The target is a DUF192 domain-containing protein from the Terrabacteria group, possibly a single domain of it: MLTVEVAETDEDRAQGLMGRTSLPDDHGMVFIFFEEHLGGFWMKNTLIPLSIAFFGQDGEILDILDMKPCKKDPCPTYDPGVSYWGALEVNRGAFGAWGVSVGDRIRMN

The starting binder is a nanobody, numbered sequentially along its chain: EVQLVESGGGLVQTGDSLRLSCAASGSGLGSKAMAWFRQAPGKQRELVARVTADGTTNYADFAKVRFTISRDTAKQTVYLQMSSLRPEDTAVYYCAVQFGPIFYWGQGTQVTVSS

The two are predicted to dock like this:
């Protein structure tokens, strides 16, 4: 069971997990774009290592990437190479620990 | 709604110059940083150059000498002037606008540099 913060507006998504020094292992943040999004996630000022799962409108996981904290430019972006409906950020390695992989489905209550 | 349309790509020869343009539409874009990314086949998408609303620029190491990013805020347009092009610059080039940790980008424009 995963407790998530939800980022649904442009303002929510702009904040993300920046500045956090920890995230509980059963916690995450979900980003929902409500349309096919073409873009990537930049790790500048994100201080903890994360994993991200990109998912389609039906919740299918399209790609999972591990992301490195970054304090100083140049900082990389991460994207799945295709459009996506949303993304879920968790602590790095959490998807592996849960047995979650590409092709699994994310469902939200 | 943010929309980004890149143009100016094409097939050029080693040593040529090329200017890419990006027309951006949407509200509030004047306060956002804008950027160019590129992606070669089989490679990860990488930042080429970024310009903030107040005009501060950042360049990838490979672009520092040869490429110049600029923007026209009144027209909501960003440009990438590329000089001394090399075959390794062959890629799809994407215009982007930045919302915090998220970049929105367009469909891209192909640049192919032949020897």
């Amino acid at each position: 069971m995963l407790t998530v913060e939800v980022a649904e507006t442009d303002e929510d998504r702009a904040q993300g997990l920046m500045g956090r020094t920890s995230l509980p292992d059963d916690h995450g943040m979900v980003f929902i774009f409500f349309e096919e999004h073409l873009g990537g996630f930049w790790m500048k000022n994100t201080l903890i290592p994360l994993s991200i799962a990109f998912f389609g409108q039906d919740g299918e996981i399209l790609d999972i990437l591990d992301m490195k904290p970054c304090k100083k430019d140049p900082c990389p972006t991460y994207d799945p190479g295709v459009s996506y409906w949303g993304a879920l950020e968790v602590n790095r390695g959490a998807f592996g620990a849960w047995g979650v992989s590409v092709g699994d489905r994310i469902r939200m209550n | 709604e943010v929309q980004l349309v890149e143009s100016g790509g094409g097939l050029v020869q080693t040593g040529d110059s090329l200017r890419l343009s990006c027309a951006a539409s949407g509200s509030g874009l004047g306060s956002k940083a804008m950027a160019w990314f590129r992606q070669a086949p089989g490679k990860q998408r990488e930042l080429v150059a970024r310009v903030t609303a107040d005009g501060t620029t950042n360049y990838a190491d490979f672009a520092k000498v040869r490429f110049t990013i600029s923007r026209d805020t009144a027209k909501q347009t960003v440009y990438l002037q590329m000089s001394s092009l090399r075959p390794e610059d062959t890629a799809v080039y994407y215009c982007a606008v930045q919302f915090g940790p998220i970049f929105y980008w367009g469909q891209g424009t192909q640049v192919t540099v032949s020897s």

Every structure and binding outcome here is predicted by computation, not measured.

## Candidate 1

Q: The binder's Gly28, in CDR1, has no steady target contact, while Ile102, in CDR3, nestles against the target's Arg13, Phe31, Phe33 and Phe41. Is predicted binding diminished in the G28N/I102T variant?

A: Yes, diminished, and no reliable pose emerges. A smaller, polar threonine probably suits this aromatic patch poorly, though G28N may contribute. The starting sequence remains the working design.

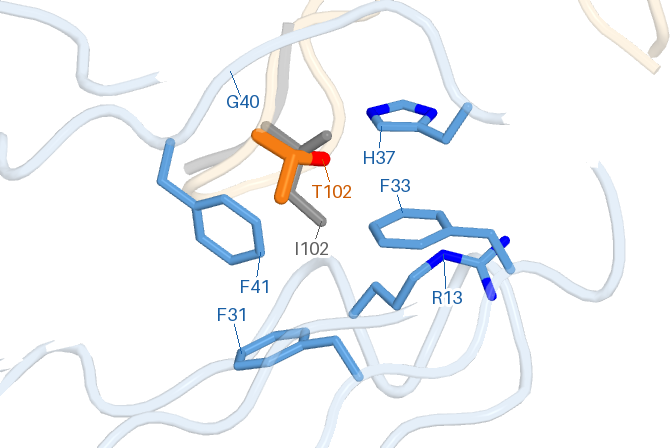
I102T near the target's Arg13, Phe31, Phe33 and Phe41, with the old side chain gray, the new one orange and target residues blue. The close-ups each come from a single predicted structure, whose polar contacts are dashed; the description keeps to bonds found in a majority of the models.

## Candidate 2

Q: The binder's Phe103, in CDR3, lies against the target's Trp42 and Thr77 and makes a backbone hydrogen bond with Gly40. Predict the outcome of F103H on complex formation.

A: Complex formation is predicted to be disfavoured, so the mutation is dropped. The binder's placement becomes uncertain. Histidine's smaller, more polar ring likely covers Trp42 less well.

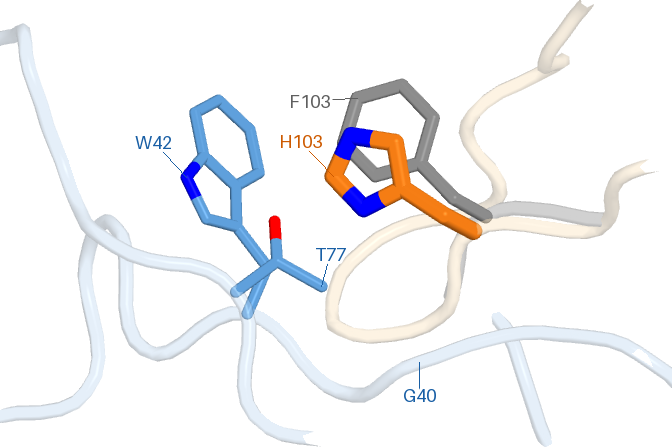
F103H with the target's Gly40, Trp42 and Thr77.

## Candidate 3

Q: Isoleucine offers Phe103's target neighbours, Trp42 and Thr77, a different nonpolar surface. Is F103I worth pursuing for binding?

A: No, it is predicted to bind worse, and its pose is unresolved. Hydrophobicity alone seems insufficient here, perhaps because a branched chain lacks a ring's broad, flat face.

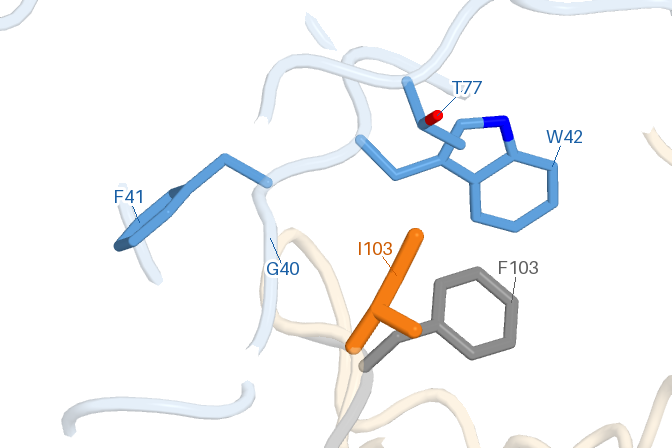
F103I with the target's Gly40, Phe41, Trp42 and Thr77.

## Candidate 4

Q: The binder's Asn58, in CDR2, makes no lasting target contact, and Phe99, in CDR3, touches the target's Asp10. What happens to predicted binding if we go with N58G and F99I?

A: It gets weaker, and both are discarded. No trustworthy complex is modelled. Losing the ring beside Asp10 could be responsible, as could glycine loosening CDR2.

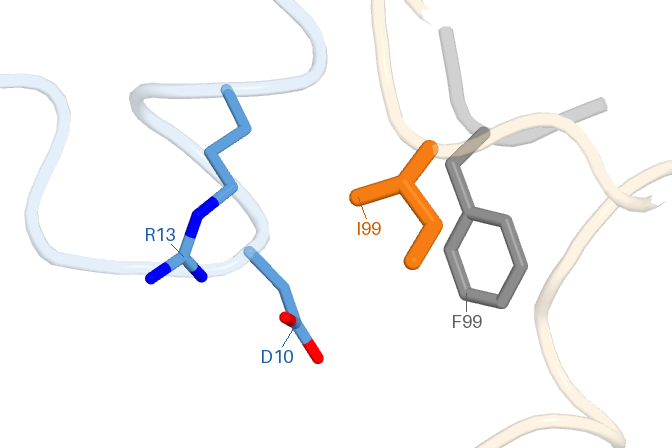
F99I with the target's Asp10 and Arg13.

## Candidate 5

Q: In CDR3, Gln98 rests on the target's Trp42, and Ile102 meets its Arg13, Phe31, Phe33 and Phe41. Tell me whether Q98D with I102T leaves predicted binding better or worse than the working design's.

A: Worse, with no dependable pose, so neither stays. Both candidates containing I102T lose ground, casting suspicion on threonine without isolating it. Aspartate may also be costly to shield from water beside Trp42.

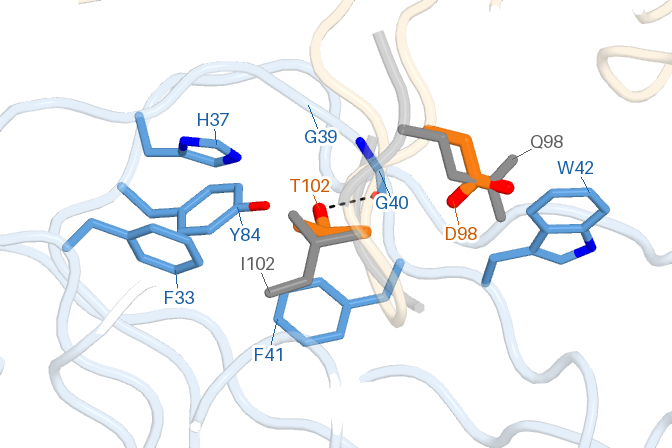
Q98D and I102T with the target's Phe33, Phe41 and Trp42.

## Candidate 6

Q: Gln98 contacts the target's Trp42, and Gly100, also in CDR3, grazes its Ala14 and Trp42. Is predicted binding diminished in the Q98F/G100V variant?

A: Yes, diminished, and the pair is set aside. The model cannot place the binder with confidence. Either larger side chain might crowd Trp42, and valine may restrict a bend that glycine allows.

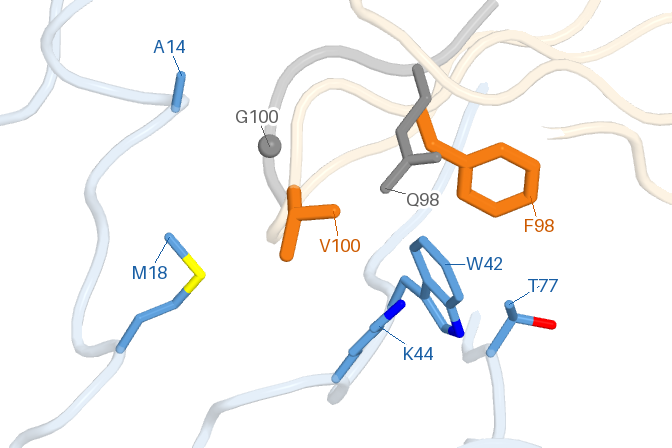
Q98F and G100V with the target's Ala14, Met18 and Trp42.

## Candidate 7

Q: Phe103 meets the target's Gly40, Trp42 and Thr77, while its CDR3 neighbour Tyr104 leans on the target's His37. Predict the outcome of F103S with Y104D on complex formation.

A: Complex formation is predicted to be disfavoured, and neither is kept. No clear pose results. Small polar groups replace adjacent rings, probably removing much of the packing surface.

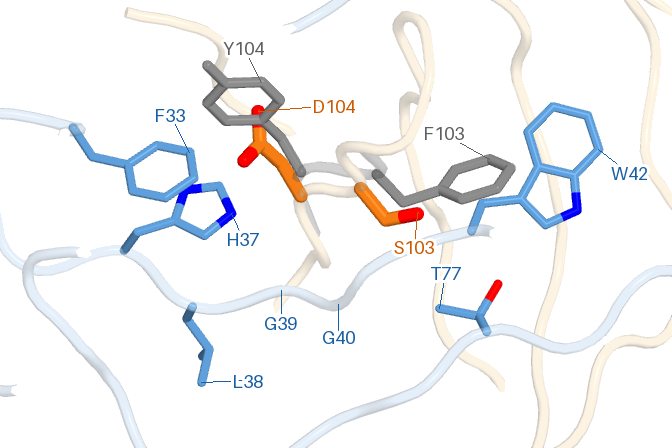
F103S and Y104D with the target's His37, Gly40, Trp42 and Thr77.

## Candidate 8

Q: Tyr104's partner on the target is His37. Is the Y104H variant worth pursuing for binding?

A: No, its predicted binding is worse, with the binder's position in doubt. As at position 103, histidine seems too small or too polar to stand in for a six-membered ring.

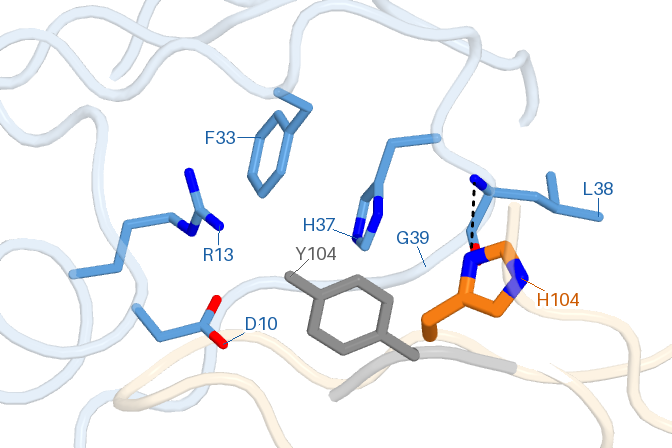
Y104H with the target's Phe33, His37, Leu38 and Gly39.

## Candidate 9

Q: Gly100 brushes the target's Ala14 and Trp42. Next along CDR3, Pro101 touches Ala14 and hydrogen-bonds with Trp42, backbone to backbone. What happens to predicted binding with G100Q and P101G?

A: It weakens, so the working design stands. The complex has no well-defined arrangement. Moving the glycine and removing the rigid proline may reshape the loop tip, but the two effects cannot be separated.

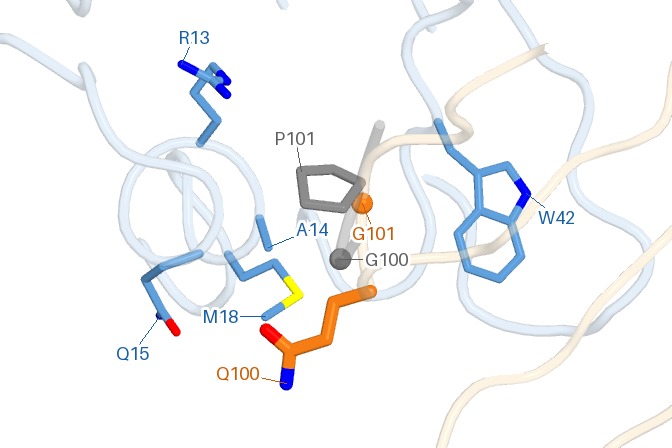
G100Q and P101G with the target's Ala14, Met18 and Trp42.

## Candidate 10

Q: Gly100 makes only slight contact with the target's Ala14 and Trp42. Tell me whether G100L alone leaves predicted binding better or worse.

A: Worse, and it is dropped. No convincing pose is found. This single mutation suggests that position 100 needs glycine's small size or backbone freedom.

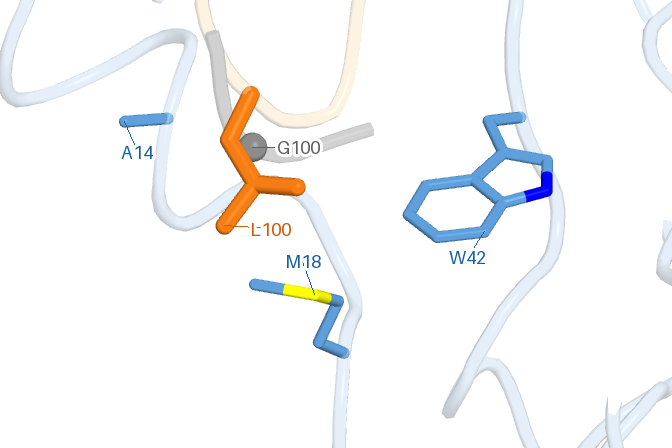
G100L with the target's Ala14, Met18 and Trp42.

## Candidate 11

Q: Gln98 sits against the target's Trp42, and Tyr104 against its His37. Is predicted binding diminished in the Q98N/Y104F variant?

A: No, it is enhanced, and this becomes the working design. Asn98 only skims Trp42, while Phe104 keeps the His37 contact. Gly100 gains a backbone hydrogen bond to Trp42, and Phe103 now presses on the target's Gly40. Shortening the amide and removing the hydroxyl may let CDR3 settle closer, though neither can claim the credit alone.

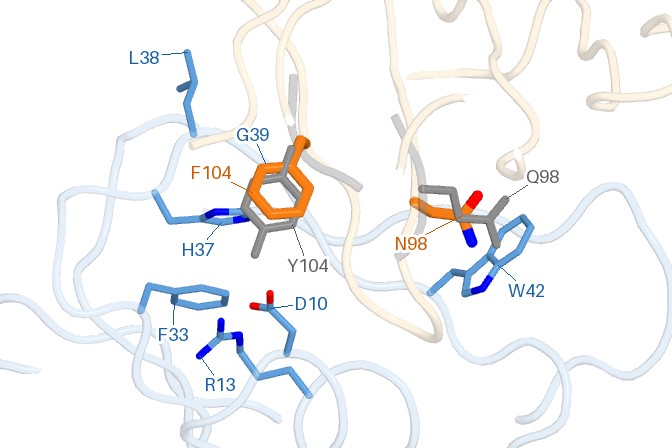
Q98N and Y104F with the target's Phe33, His37 and Trp42.

## Candidate 12

Q: Pro101 contacts the target's helical Ala14 and shares a backbone hydrogen bond with its Trp42. Predict the outcome of P101R on complex formation.

A: Complex formation is predicted to be strongly favoured, and P101R joins the working design. Arg101 forms a salt bridge with the target's Glu89 and lies along Ala14, Met18 and Trp42. Its backbone bonds with both Ala14 and Trp42, and its side chain also bonds to Trp42's backbone.

Arginine probably succeeds by reaching the acid while supplying a backbone NH, which proline lacks. This apparently outweighs losing Ile102's contact with Phe31 and Phe103's packing against Gly40, and bringing the binder's Arg50 near the target's like-charged Lys44.

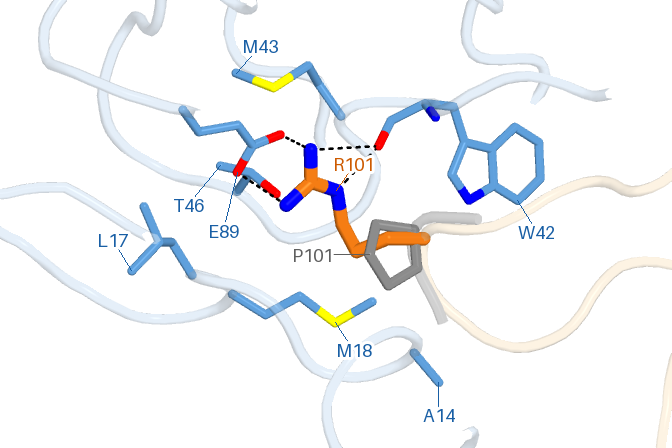
P101R with the target's Ala14, Met18, Trp42, Thr46 and Glu89.

## Candidate 13

Q: Phe99 now touches the target's Asp10 and Ala14, while Arg101 engages its Ala14, Met18, Trp42 and Glu89. Is the F99L/R101K variant worth pursuing for binding?

A: No, it is predicted to bind far worse. Leu99 keeps phenylalanine's partners, and Lys101 retains the salt bridge and backbone pairing. However, lysine shifts toward the target's Phe31 and Phe41, giving up Met18 and the side-chain bond to Trp42. Gly100's bond to Trp42 also goes. Charge alone seems unable to replace arginine's flat, hydrogen-bonding tip, although F99L may share the blame.

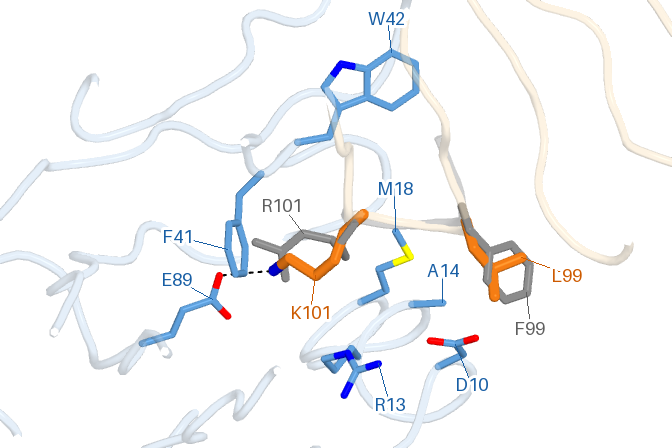
F99L and R101K with the target's Asp10, Ala14, Met18, Trp42 and Glu89.

## Candidate 14

Q: Thr56, in CDR2, has no steady target contact. Phe103 lies against the target's Trp42 and Thr77, with backbone hydrogen bonds to His37 and Gly40. What happens to predicted binding with T56I and F103Y?

A: It improves, and both enter the working design. Ile56 likewise has no steady contact. Tyr103 keeps the hydrogen bonds and Trp42 but leaves Thr77. Asn98 sits more firmly on Trp42 and Arg50 moves away from the target's Lys44, while Gly100 loses its bond to Trp42. Tyrosine preserves the six-membered ring, which may be why it is tolerated, but the contacts do not clearly explain the gain or assign it to either mutation.

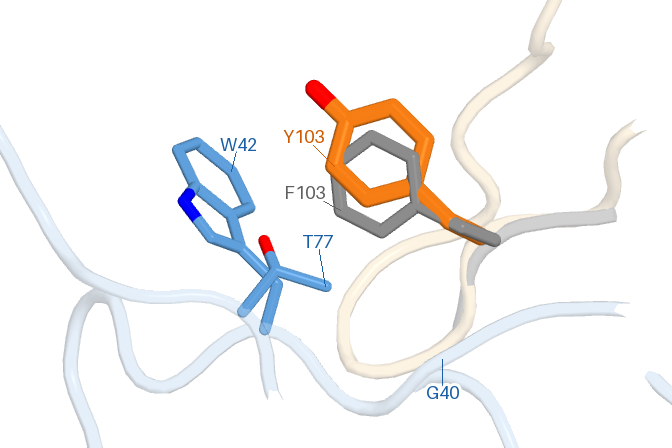
F103Y with the target's Gly40, Trp42 and Thr77.

## Candidate 15

Q: Asn98 rests on the target's Trp42. Arg101 engages its Ala14, Met18, Trp42 and Glu89, and now hydrogen-bonds to Thr46 too. Tell me whether N98G with R101S leaves predicted binding better or worse.

A: Far worse, so both are rejected. No credible pose remains. Serine has neither the reach nor the charge to pair with Glu89, which is the likelier cause, though glycine also removes a side chain from beside Trp42.

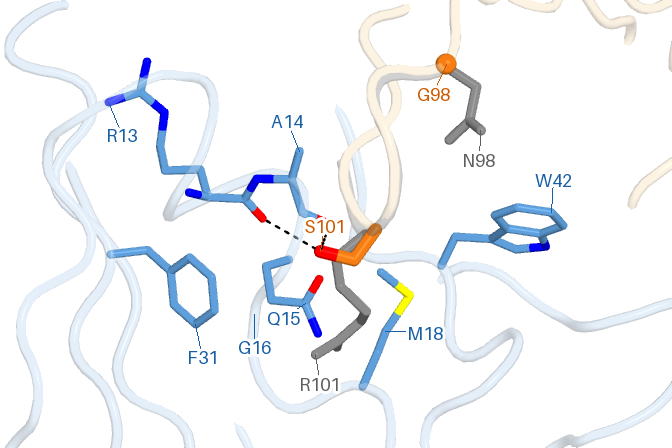
N98G and R101S with the target's Ala14, Met18 and Trp42.

## Candidate 16

Q: Phe99 now just brushes the target's Ala14, and Phe104 lies against its His37. Is predicted binding diminished in the F99Y/F104V variant?

A: Yes, greatly, and the working design is unchanged. Tyr99 still brushes Ala14, but Val104 only grazes the target's His37, Leu38 and Gly39. The target's Thr77 trades contact with the binder's Trp105 for Tyr103. Valine is probably too short to cover His37, though F99Y may also matter.

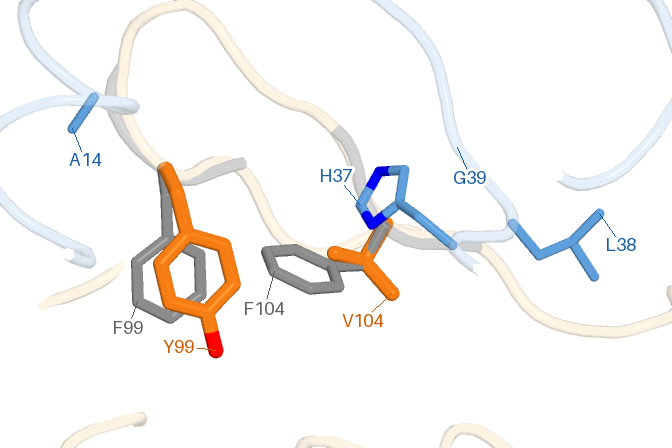
F99Y and F104V with the target's Ala14, His37, Leu38 and Gly39.

## Candidate 17

Q: Asn98 and Tyr103 both touch the target's Trp42, and Tyr103's backbone bonds to His37 and Gly40. Predict the outcome of N98G with Y103N on complex formation.

A: Complex formation is predicted to be strongly disfavoured, and neither is kept. The pose is no longer reliable. Both mutations withdraw surface from Trp42, and the result fits a need for a large ring at 103 without isolating it.

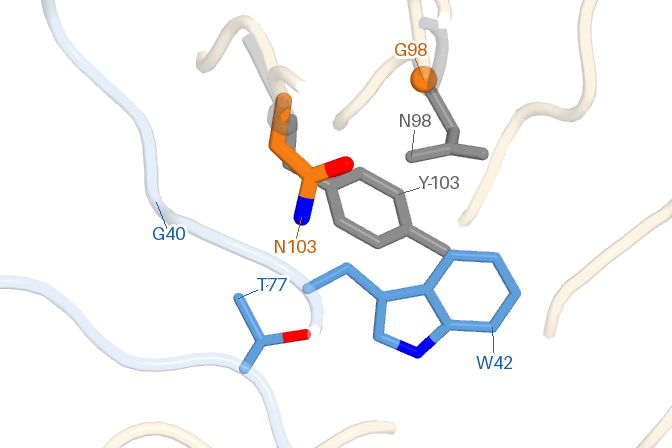
N98G and Y103N, laid onto the working design's pose, with the target's Gly40, Trp42 and Thr77.

## Candidate 18

Q: Arg50, in CDR2, now lies against the target's Trp42, and Gly100 skims its Ala14 and Trp42. Is the R50Y/G100L variant worth pursuing for binding?

A: No, it is predicted to bind much worse. Tyr50 leaves Trp42 and only glances off the target's Asp73, while Leu100 presses against Ala14 and Met18. Since G100L also hurt alone, leucine probably strains the loop despite its added contact, and losing Arg50's support of Trp42 may compound that.

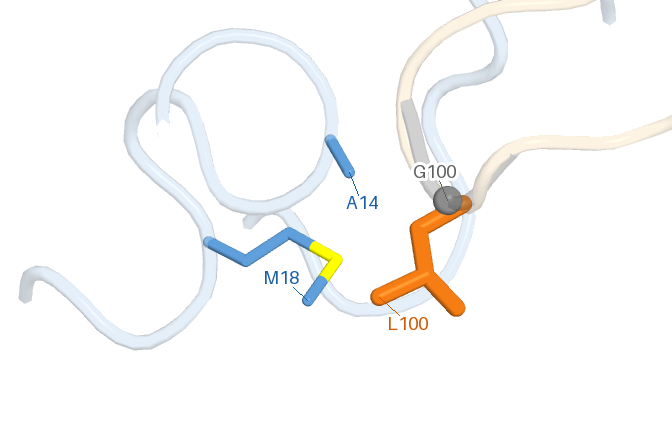
G100L with the target's Ala14 and Met18.

## Candidate 19

Q: Gly100 lightly touches the target's Ala14 and Trp42, and Phe104 rests on its His37. What happens to predicted binding with G100K and F104I?

A: It gets much weaker, and both are discarded. Lys100 meets the target's Ala14 and Met18, and Ile104 still reaches His37, so the contacts alone do not explain the drop. It does fit earlier signs that 100 resists side chains and 104 prefers a six-membered ring.

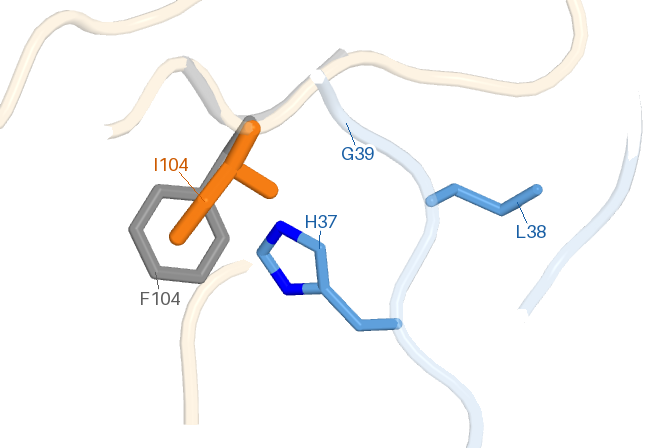
F104I with the target's His37, Leu38 and Gly39.

## What this target wants

The best design is candidate 14, carrying T56I, Q98N, P101R, F103Y and Y104F. It has a confidently modelled interface and is predicted to bind far better than the start: EVQLVESGGGLVQTGDSLRLSCAASGSGLGSKAMAWFRQAPGKQRELVARVTADGITNYADFAKVRFTISRDTAKQTVYLQMSSLRPEDTAVYYCAVNFGRIYFWGQGTQVTVSS

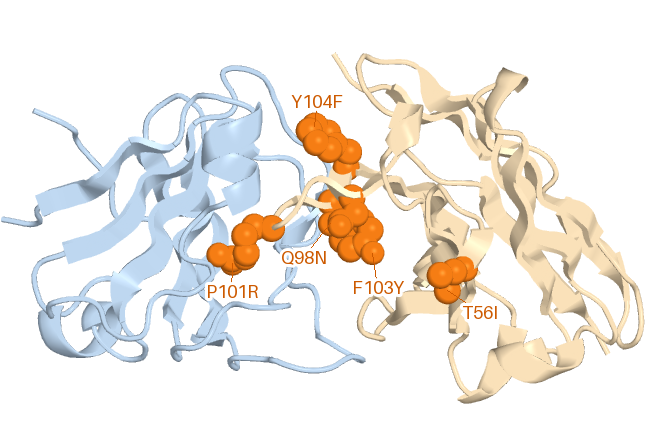
The final complex, with the target pale blue, the binder pale orange and side chains that differ from the start as orange spheres.

The predictions favour a CDR3 whose backbone hydrogen-bonds along the target's His37 to Trp42 segment. The clearest gain comes from arginine at binder position 101, which reaches the target's Glu89 and also engages Ala14, Met18, Trp42 and Thr46. Around it, they favour glycine at 100, tyrosine or phenylalanine at 103 against Trp42, and phenylalanine at 104 against His37. Nonpolar Ile102 beside the target's Phe33 and Phe41, the small amide of Asn98, Phe99 and Arg50 also look worth keeping, though these were only changed in pairs.

The framework contributes through residues that were never varied. The binder's Trp105 bonds with the target's Leu38 backbone and covers Gly39 and Gly40, Phe37 touches the target's Thr77, and Arg45 forms a salt bridge with its Asp79.

The predictions argue against adding a side chain at 100, replacing arginine at 101 even with lysine, putting threonine at 102, or trading the rings at 103 and 104 for histidine, aliphatic or small polar residues.